# Fitting a nanobody to an AraC/XylS-type domain

A phenylalanine sits in a loop between two helices, on a surface it shares with leucines, glutamates and arginines. This mix of greasy and charged side chains belongs to our target, an HTH araC/xylS-type domain-containing protein from Verrucomicrobiales.

The target sequence: MAQDLPRFTITRKGQRFVCPDGQDLLELAEAEGFSVSGVAEHLKLTNRQLEYAVERASGLRPKELFRRHRMLLARRLVAEGFSLQVIAQRLNFKHYTHFASEVKSYFDLPPRQFQKSVRALCPET

The starting nanobody: QVQLVESGGGLAKPGGSLRLSCVATGTIYNIYAMGWYRQAPGKDRELVAEIIRGRPIRYADSVKGRFTISRDDAKNAVYLQMSDLKSEDTAVYYCNIIDSPSGRSIYGAKTYWGQGTRVTVSS

Predicted complex (target, then binder):
Amino acid sequence: MAQDLPRFTITRKGQRFVCPDGQDLLELAEAEGFSVSGVAEHLKLTNRQLEYAVERASGLRPKELFRRHRMLLARRLVAEGFSLQVIAQRLNFKHYTHFASEVKSYFDLPPRQFQKSVRALCPET
Amino acid sequence: QVQLVESGGGLAKPGGSLRLSCVATGTIYNIYAMGWYRQAPGKDRELVAEIIRGRPIRYADSVKGRFTISRDDAKNAVYLQMSDLKSEDTAVYYCNIIDSPSGRSIYGAKTYWGQGTRVTVSS
């Protein structure tokens, strides 16, 4: 049976995931506030189609891939001198307490200790 | 080799006004974000105002209605008009610019901070 429609294929290029139209998936996730359904809607996919494409390319479900990227950005923003409150807002956490819980869950450190540890390892230049 | 040069700080009386300027020297490719932050003695650096591409301008609650951020893209400059100054506005004010290759995200961006300009509000 011939294929009815071209499938949506995400191509992994190192740490980047490139959509068929050339968009960077993780940049899009950031723009959509790390919402899986927001990204799917932007790409004109169902959530299941996005899950399939992302899992095939990354080995992770979109929620986990986006969470990983979101927390990587949090660590980077700490290193770049932003306050924890600004970071929570910039990364689209509705409440600071949700951000704090995610930091503790993902990095196994309370937010202030996380901030201290990151800044101690990333001297200013 | 980008440097941010702040100016316009100084001493003001309560109820007074100051205008801060920040001009980027060097090559900026695609500005994702521009903003003003401040740090009072013994406190963390906090957001005052920011412009992020594609988002409404954001102000800290403590400065809404008193401060206005603006930009001049031709000069790669960002300004902060401060009115109705209060003693709690006393701080070092820092300019921030995020230069993103895509102009749309933090990923792959370079973040620049100025050295700061002091604002003192006292009677």

Every structure and effect here is a model's prediction, plausible but untested by experiment. Residues are numbered sequentially along each chain, without an antibody scheme. Each design is compared with its parent, the best design up to that point.

## The three binding loops

What does I106L/T111H do in the nanobody's CDR3? The starting nanobody cannot be placed reliably on the target, so Ile106 and Thr111 have no known partners. The pair is predicted to be tolerated, with no real gain. The placement stays uncertain, and the parent is kept.

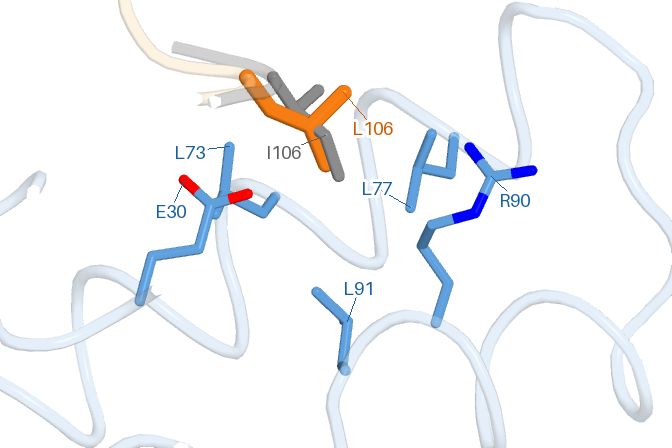
I106L near target Glu30, Leu73, Leu77, Arg90 and Leu91, with the old side chain gray, the new one orange and target residues blue. Throughout, dashed lines are the polar contacts of just the one model drawn; a bond that most other predictions lack is treated as absent in the text.

What about I106L alone? It is predicted to impair binding. This suggests that His111 offsets a cost of the leucine in the previous design, though there are no dependable contacts to show how.

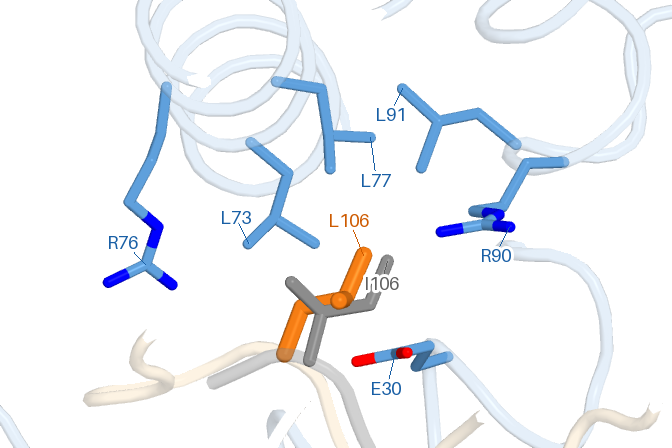
I106L among target Glu30, Leu73, Arg76, Leu77, Arg90 and Leu91.

How does Y32E, which trades an aromatic ring in CDR1 for an acid, fare? The predicted effect is negative. Neither version settles convincingly on the target, so the cause is unclear.

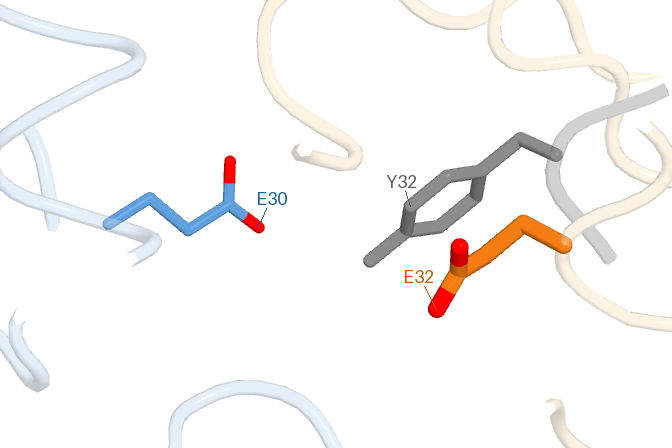
Y32E beside target Glu30.

And Y32R/I106E, with a positive charge in CDR1 and a negative one in CDR3? This is predicted to be damaging. The complex remains ill-defined, and either substitution could be responsible.

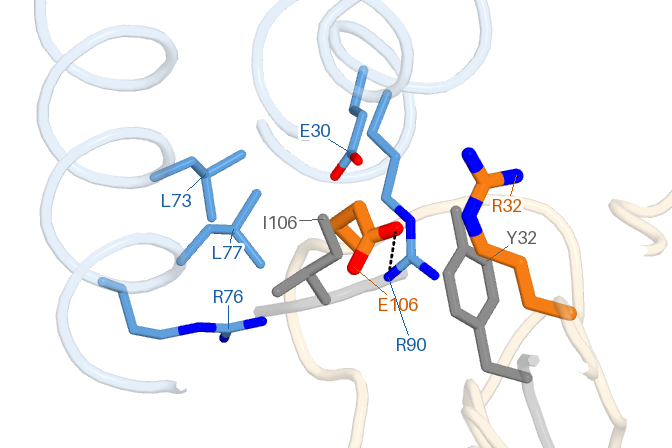
Y32R/I106E with target Glu30, Leu73, Arg76, Leu77 and Arg90.

What happens when R58F/I106Y puts aromatic rings into CDR2 and CDR3? The pair is predicted to impair binding, again without a trustworthy interface to explain it.

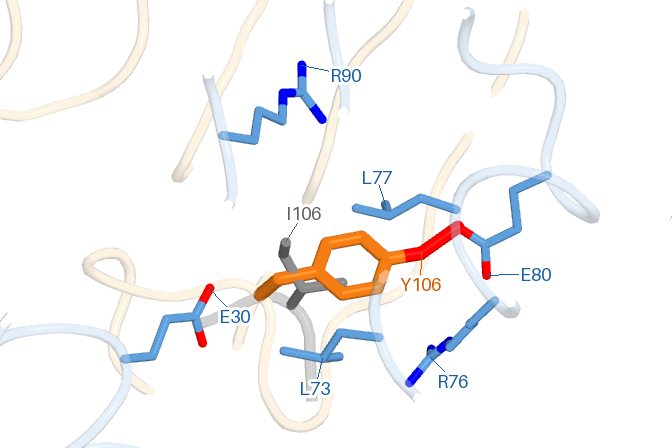
I106Y near target Glu30, Leu73, Arg76, Leu77, Glu80 and Arg90.

What of E50N/N96P, which removes a CDR2 charge and puts proline at the base of CDR3? The predicted effect is negative. Proline may strain the backbone, but there are no reliable contacts to support that guess.

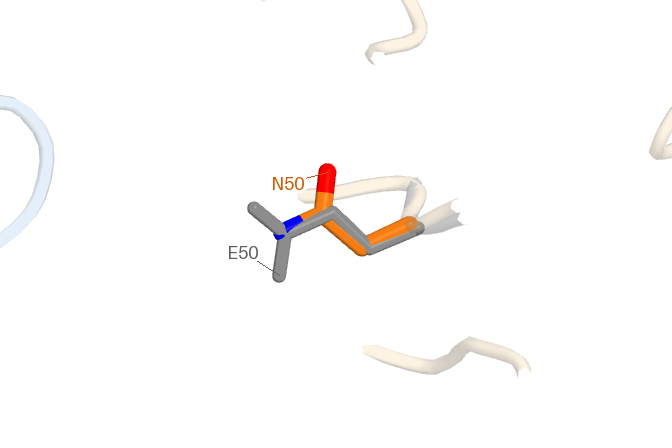
E50N, with the old binder laid onto the new pose and no target residue near enough to draw.

How does E50W, a bulky ring in place of the same acid, compare? It too is predicted to be damaging, and its position on the target is unresolved. The starting sequence remains the parent.

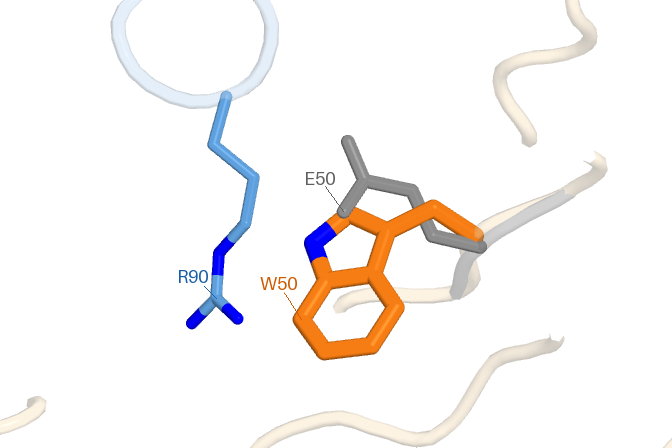
E50W beside target Arg90, with the old binder laid onto the new pose.

## CDR3 and the target helices

What does S105T, which adds a methyl group to a CDR3 serine with no assigned contacts, change? It is predicted to improve binding, and the design becomes the parent. The nanobody now has a defined position, with its Thr105 hydrogen bonding to target Glu27 and resting against Glu27, Glu30 and Ala31. Threonine may suit this helix because it offers both a hydroxyl and a small nonpolar surface.

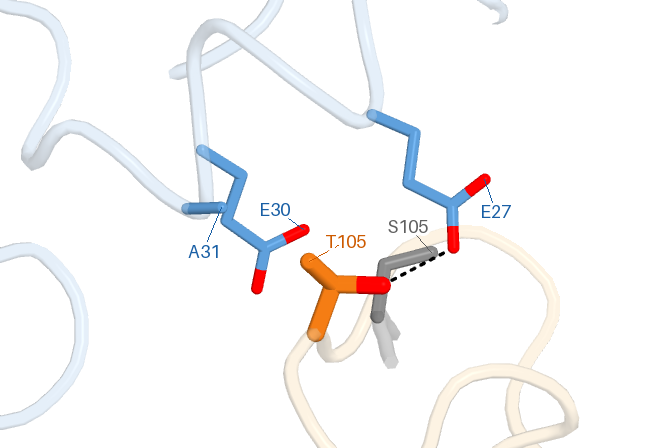
S105T against target Glu27, Glu30 and Ala31.

What if T105G removes that side chain, along with its bond to target Glu27? The substitution is predicted to be tolerated, about level with the parent, which keeps threonine. Gly105 only grazes target Glu30, but binder Arg104 gains a hydrogen bond to target Gln23, which may compensate. The threonine's contacts therefore appear dispensable.

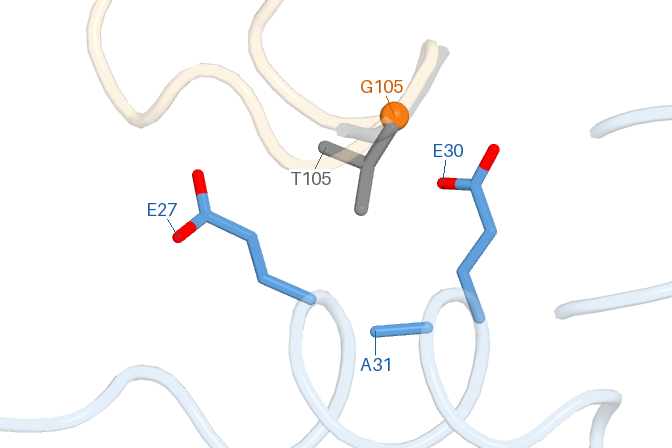
T105G with target Glu27, Glu30 and Ala31.

What does A109W/T111Y do further along CDR3? In the parent, the backbone of Ala109 hydrogen bonds to target Arg76, while Thr111 bonds to target Glu80 and lies against Phe82, the target's loop phenylalanine. The pair is predicted to be severely damaging, and the model can no longer place the nanobody with confidence. Two large rings may crowd a stretch that runs close to the target, though their effects cannot be separated.

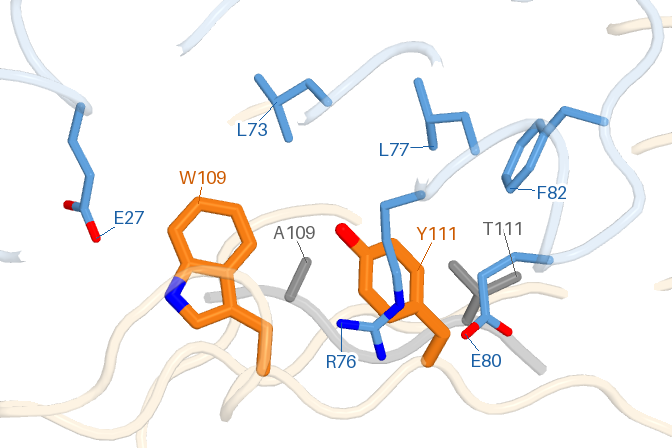
A109W/T111Y among target Glu27, Leu73, Arg76, Leu77, Glu80 and Phe82.

How does I106L behave in this parent? Binder Ile106 nestles against target Glu30 and Leu77, and its backbone hydrogen bonds to Glu30 and Arg76. The substitution is predicted to impair binding. Leucine keeps those contacts, but binder Tyr107 loses its packing with target Leu26 and its backbone bond to Glu30. A salt bridge from binder Asp44 to target Arg112 also disappears. Isoleucine branches closer to the backbone than leucine does, which may help hold the neighboring loop in shape.

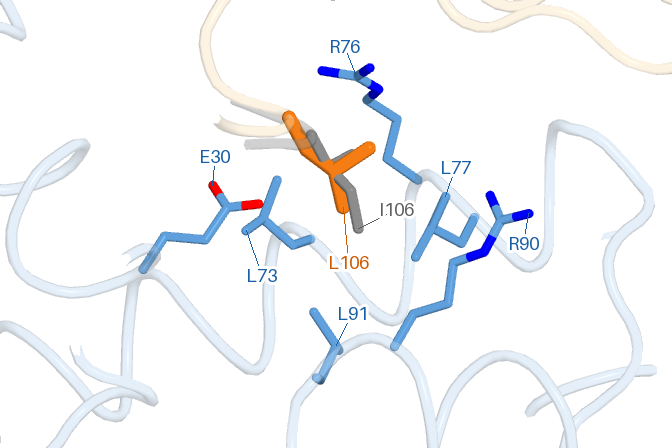
I106L surrounded by target Glu30, Leu73, Arg76, Leu77, Arg90 and Leu91.

## CDR2 and the middle of CDR3

What comes of shrinking a residue in each loop with I52V/T105G? Ile52 in CDR2 leans on target Arg90, and Thr105 contacts target Glu27, Glu30 and Ala31. The predicted effect is positive, and both substitutions are carried forward. Val52 just brushes Arg90, Gly105 just brushes Glu30, and binder Arg104 again bonds to target Gln23. Since T105G alone is neutral, the valine seems to make the difference, at least alongside glycine. Its lighter contact does not explain why.

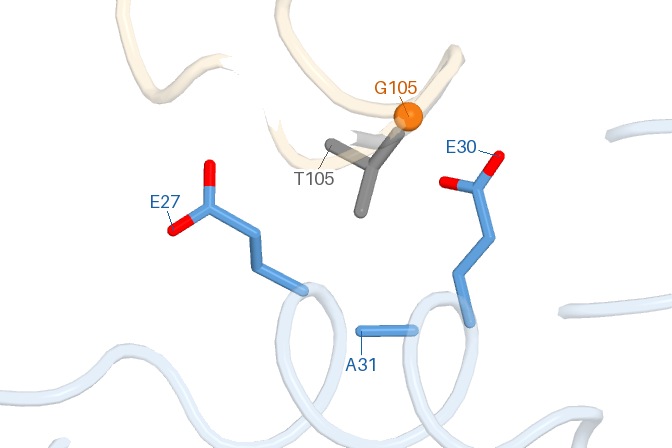
T105G beside target Glu27, Glu30 and Ala31.

How does R55L/S102T fare? Arg55 in CDR2 hydrogen bonds to target Asn92 and the backbone of Gln89, while Ser102 in CDR3 bonds to target Glu27. The pair is predicted to be damaging. Thr102 keeps its bond and adds packing against Glu27, and binder Ile106 now reaches target Arg90, but Leu55 makes no lasting contact. The likelier cause is the loss of arginine's hydrogen bonds, which a leucine side chain cannot form, although neither substitution is tested alone.

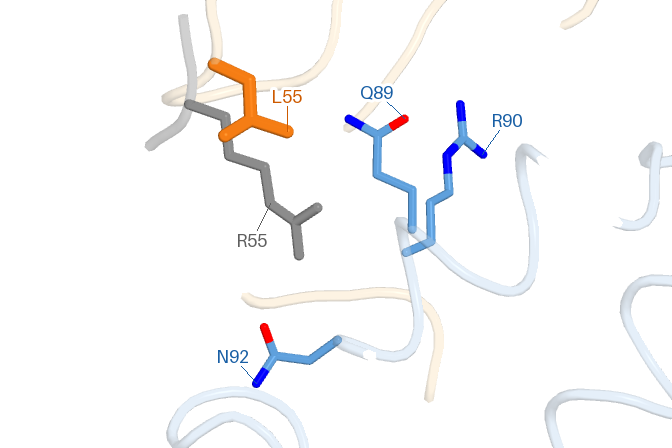
R55L near target Gln89, Arg90 and Asn92.

## The return strand of CDR3

What does Y107K do beside the target's acidic patch? Binder Tyr107 lies across target Asp24, Leu26, Glu27 and His69, with a backbone hydrogen bond to Glu30. The substitution is predicted to impair binding greatly, and the complex loses its defined arrangement. Although lysine complements the nearby acids in charge, its thin, flexible chain probably cannot replace the broad face of the ring.

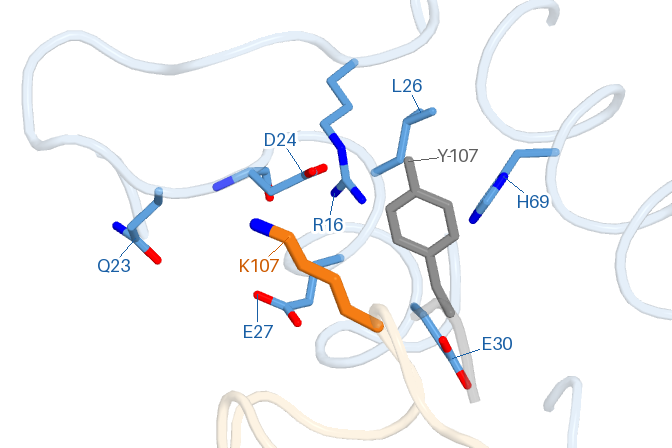
Y107K laid onto the parent's pose, with target Arg16, Gln23, Asp24, Leu26, Glu27, Glu30 and His69.

What about G108R/A109G, just next door? Binder Gly108 makes only glancing contact with target Arg76, and Ala109 bonds to that arginine through its backbone. The pair is predicted to be advantageous, giving a new parent. Arg108 stretches along target Asp24 and Glu27, Gly109 keeps the backbone bond, and binder Tyr107 gains its own backbone bond to Arg76. Contact with the acids may outweigh the repulsion from target Arg16 nearby, and glycine may let the loop adjust. The credit belongs to the two substitutions together.

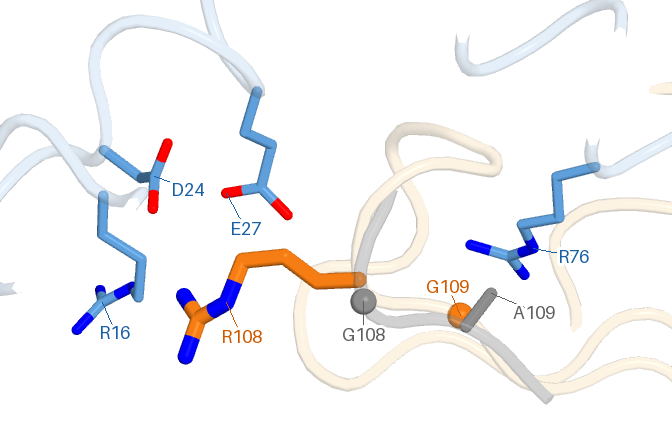
G108R/A109G with target Arg16, Asp24, Glu27 and Arg76.

What follows from M34T/T111Y? Met34 in CDR1 has no consistent contact with the target, while Thr111 bonds to target Glu80 and touches Phe82. The predicted effect is strongly negative. Thr34 also stays out of the interface. Tyr111 spreads over target Arg76, Leu77, Glu80 and Phe82, and binder Ile98 now meets Phe82 too. However, the hydrogen bond from position 111 to Glu80 is gone, as is the backbone bond from binder Ile106 to Arg76. The extra packing may be a poor trade for those bonds, or Thr34 may disturb the nanobody's core.

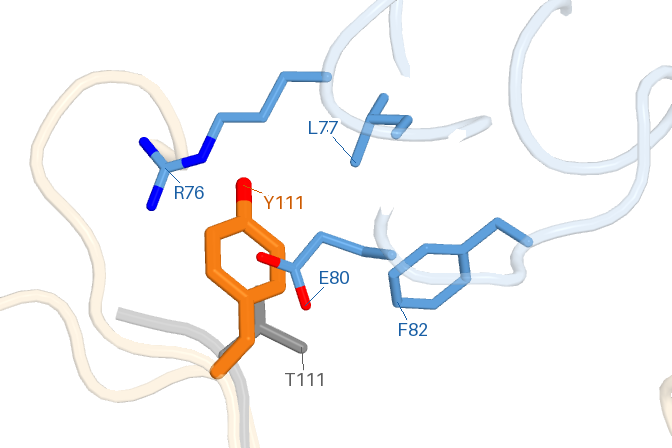
T111Y against target Arg76, Leu77, Glu80 and Phe82.

## The whole interface

The best design is I52V/S105G/G108R/A109G relative to the start: QVQLVESGGGLAKPGGSLRLSCVATGTIYNIYAMGWYRQAPGKDRELVAEIVRGRPIRYADSVKGRFTISRDDAKNAVYLQMSDLKSEDTAVYYCNIIDSPSGRGIYRGKTYWGQGTRVTVSS

It is predicted to bind far better than the starting nanobody, and its interface is modelled with moderate confidence.

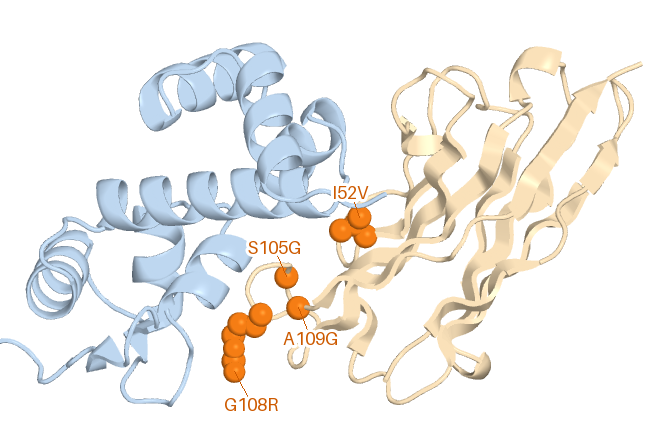
The final complex, with the target pale blue, the binder pale orange and side chains that differ from the start as orange spheres.

The predictions favor a CDR3 whose backbone hydrogen bonds to target Glu30 and Arg76. Along that loop they prefer isoleucine at 106, against target Leu77, and tyrosine's ring at 107, against target Leu26, Glu27, His69 and Leu73. Arginine at 108, paired with glycine at 109, suits the target's Asp24 and Glu27, and binder Ser102 offers Glu27 a hydroxyl. Position 105 accepts threonine or glycine.

Target Phe82 is surrounded by binder Tyr37, Asn96, Thr111 and Trp113, with the small, polar Thr111 also bonding to target Glu80. In CDR2, Glu50 forms a salt bridge with target Arg90, Val52 rests against the same residue, and the long side chains of Arg55 and Arg58 hydrogen bond to target Gln89.

The predictions disfavor leucine alone at binder position 106, lysine at 107, and designs that give up Glu50 or Arg55. Large rings at 109 and 111 are also best avoided, though that evidence comes only from paired substitutions. On this surface, the model favors keeping the hydrogen bonds intact over adding bulk.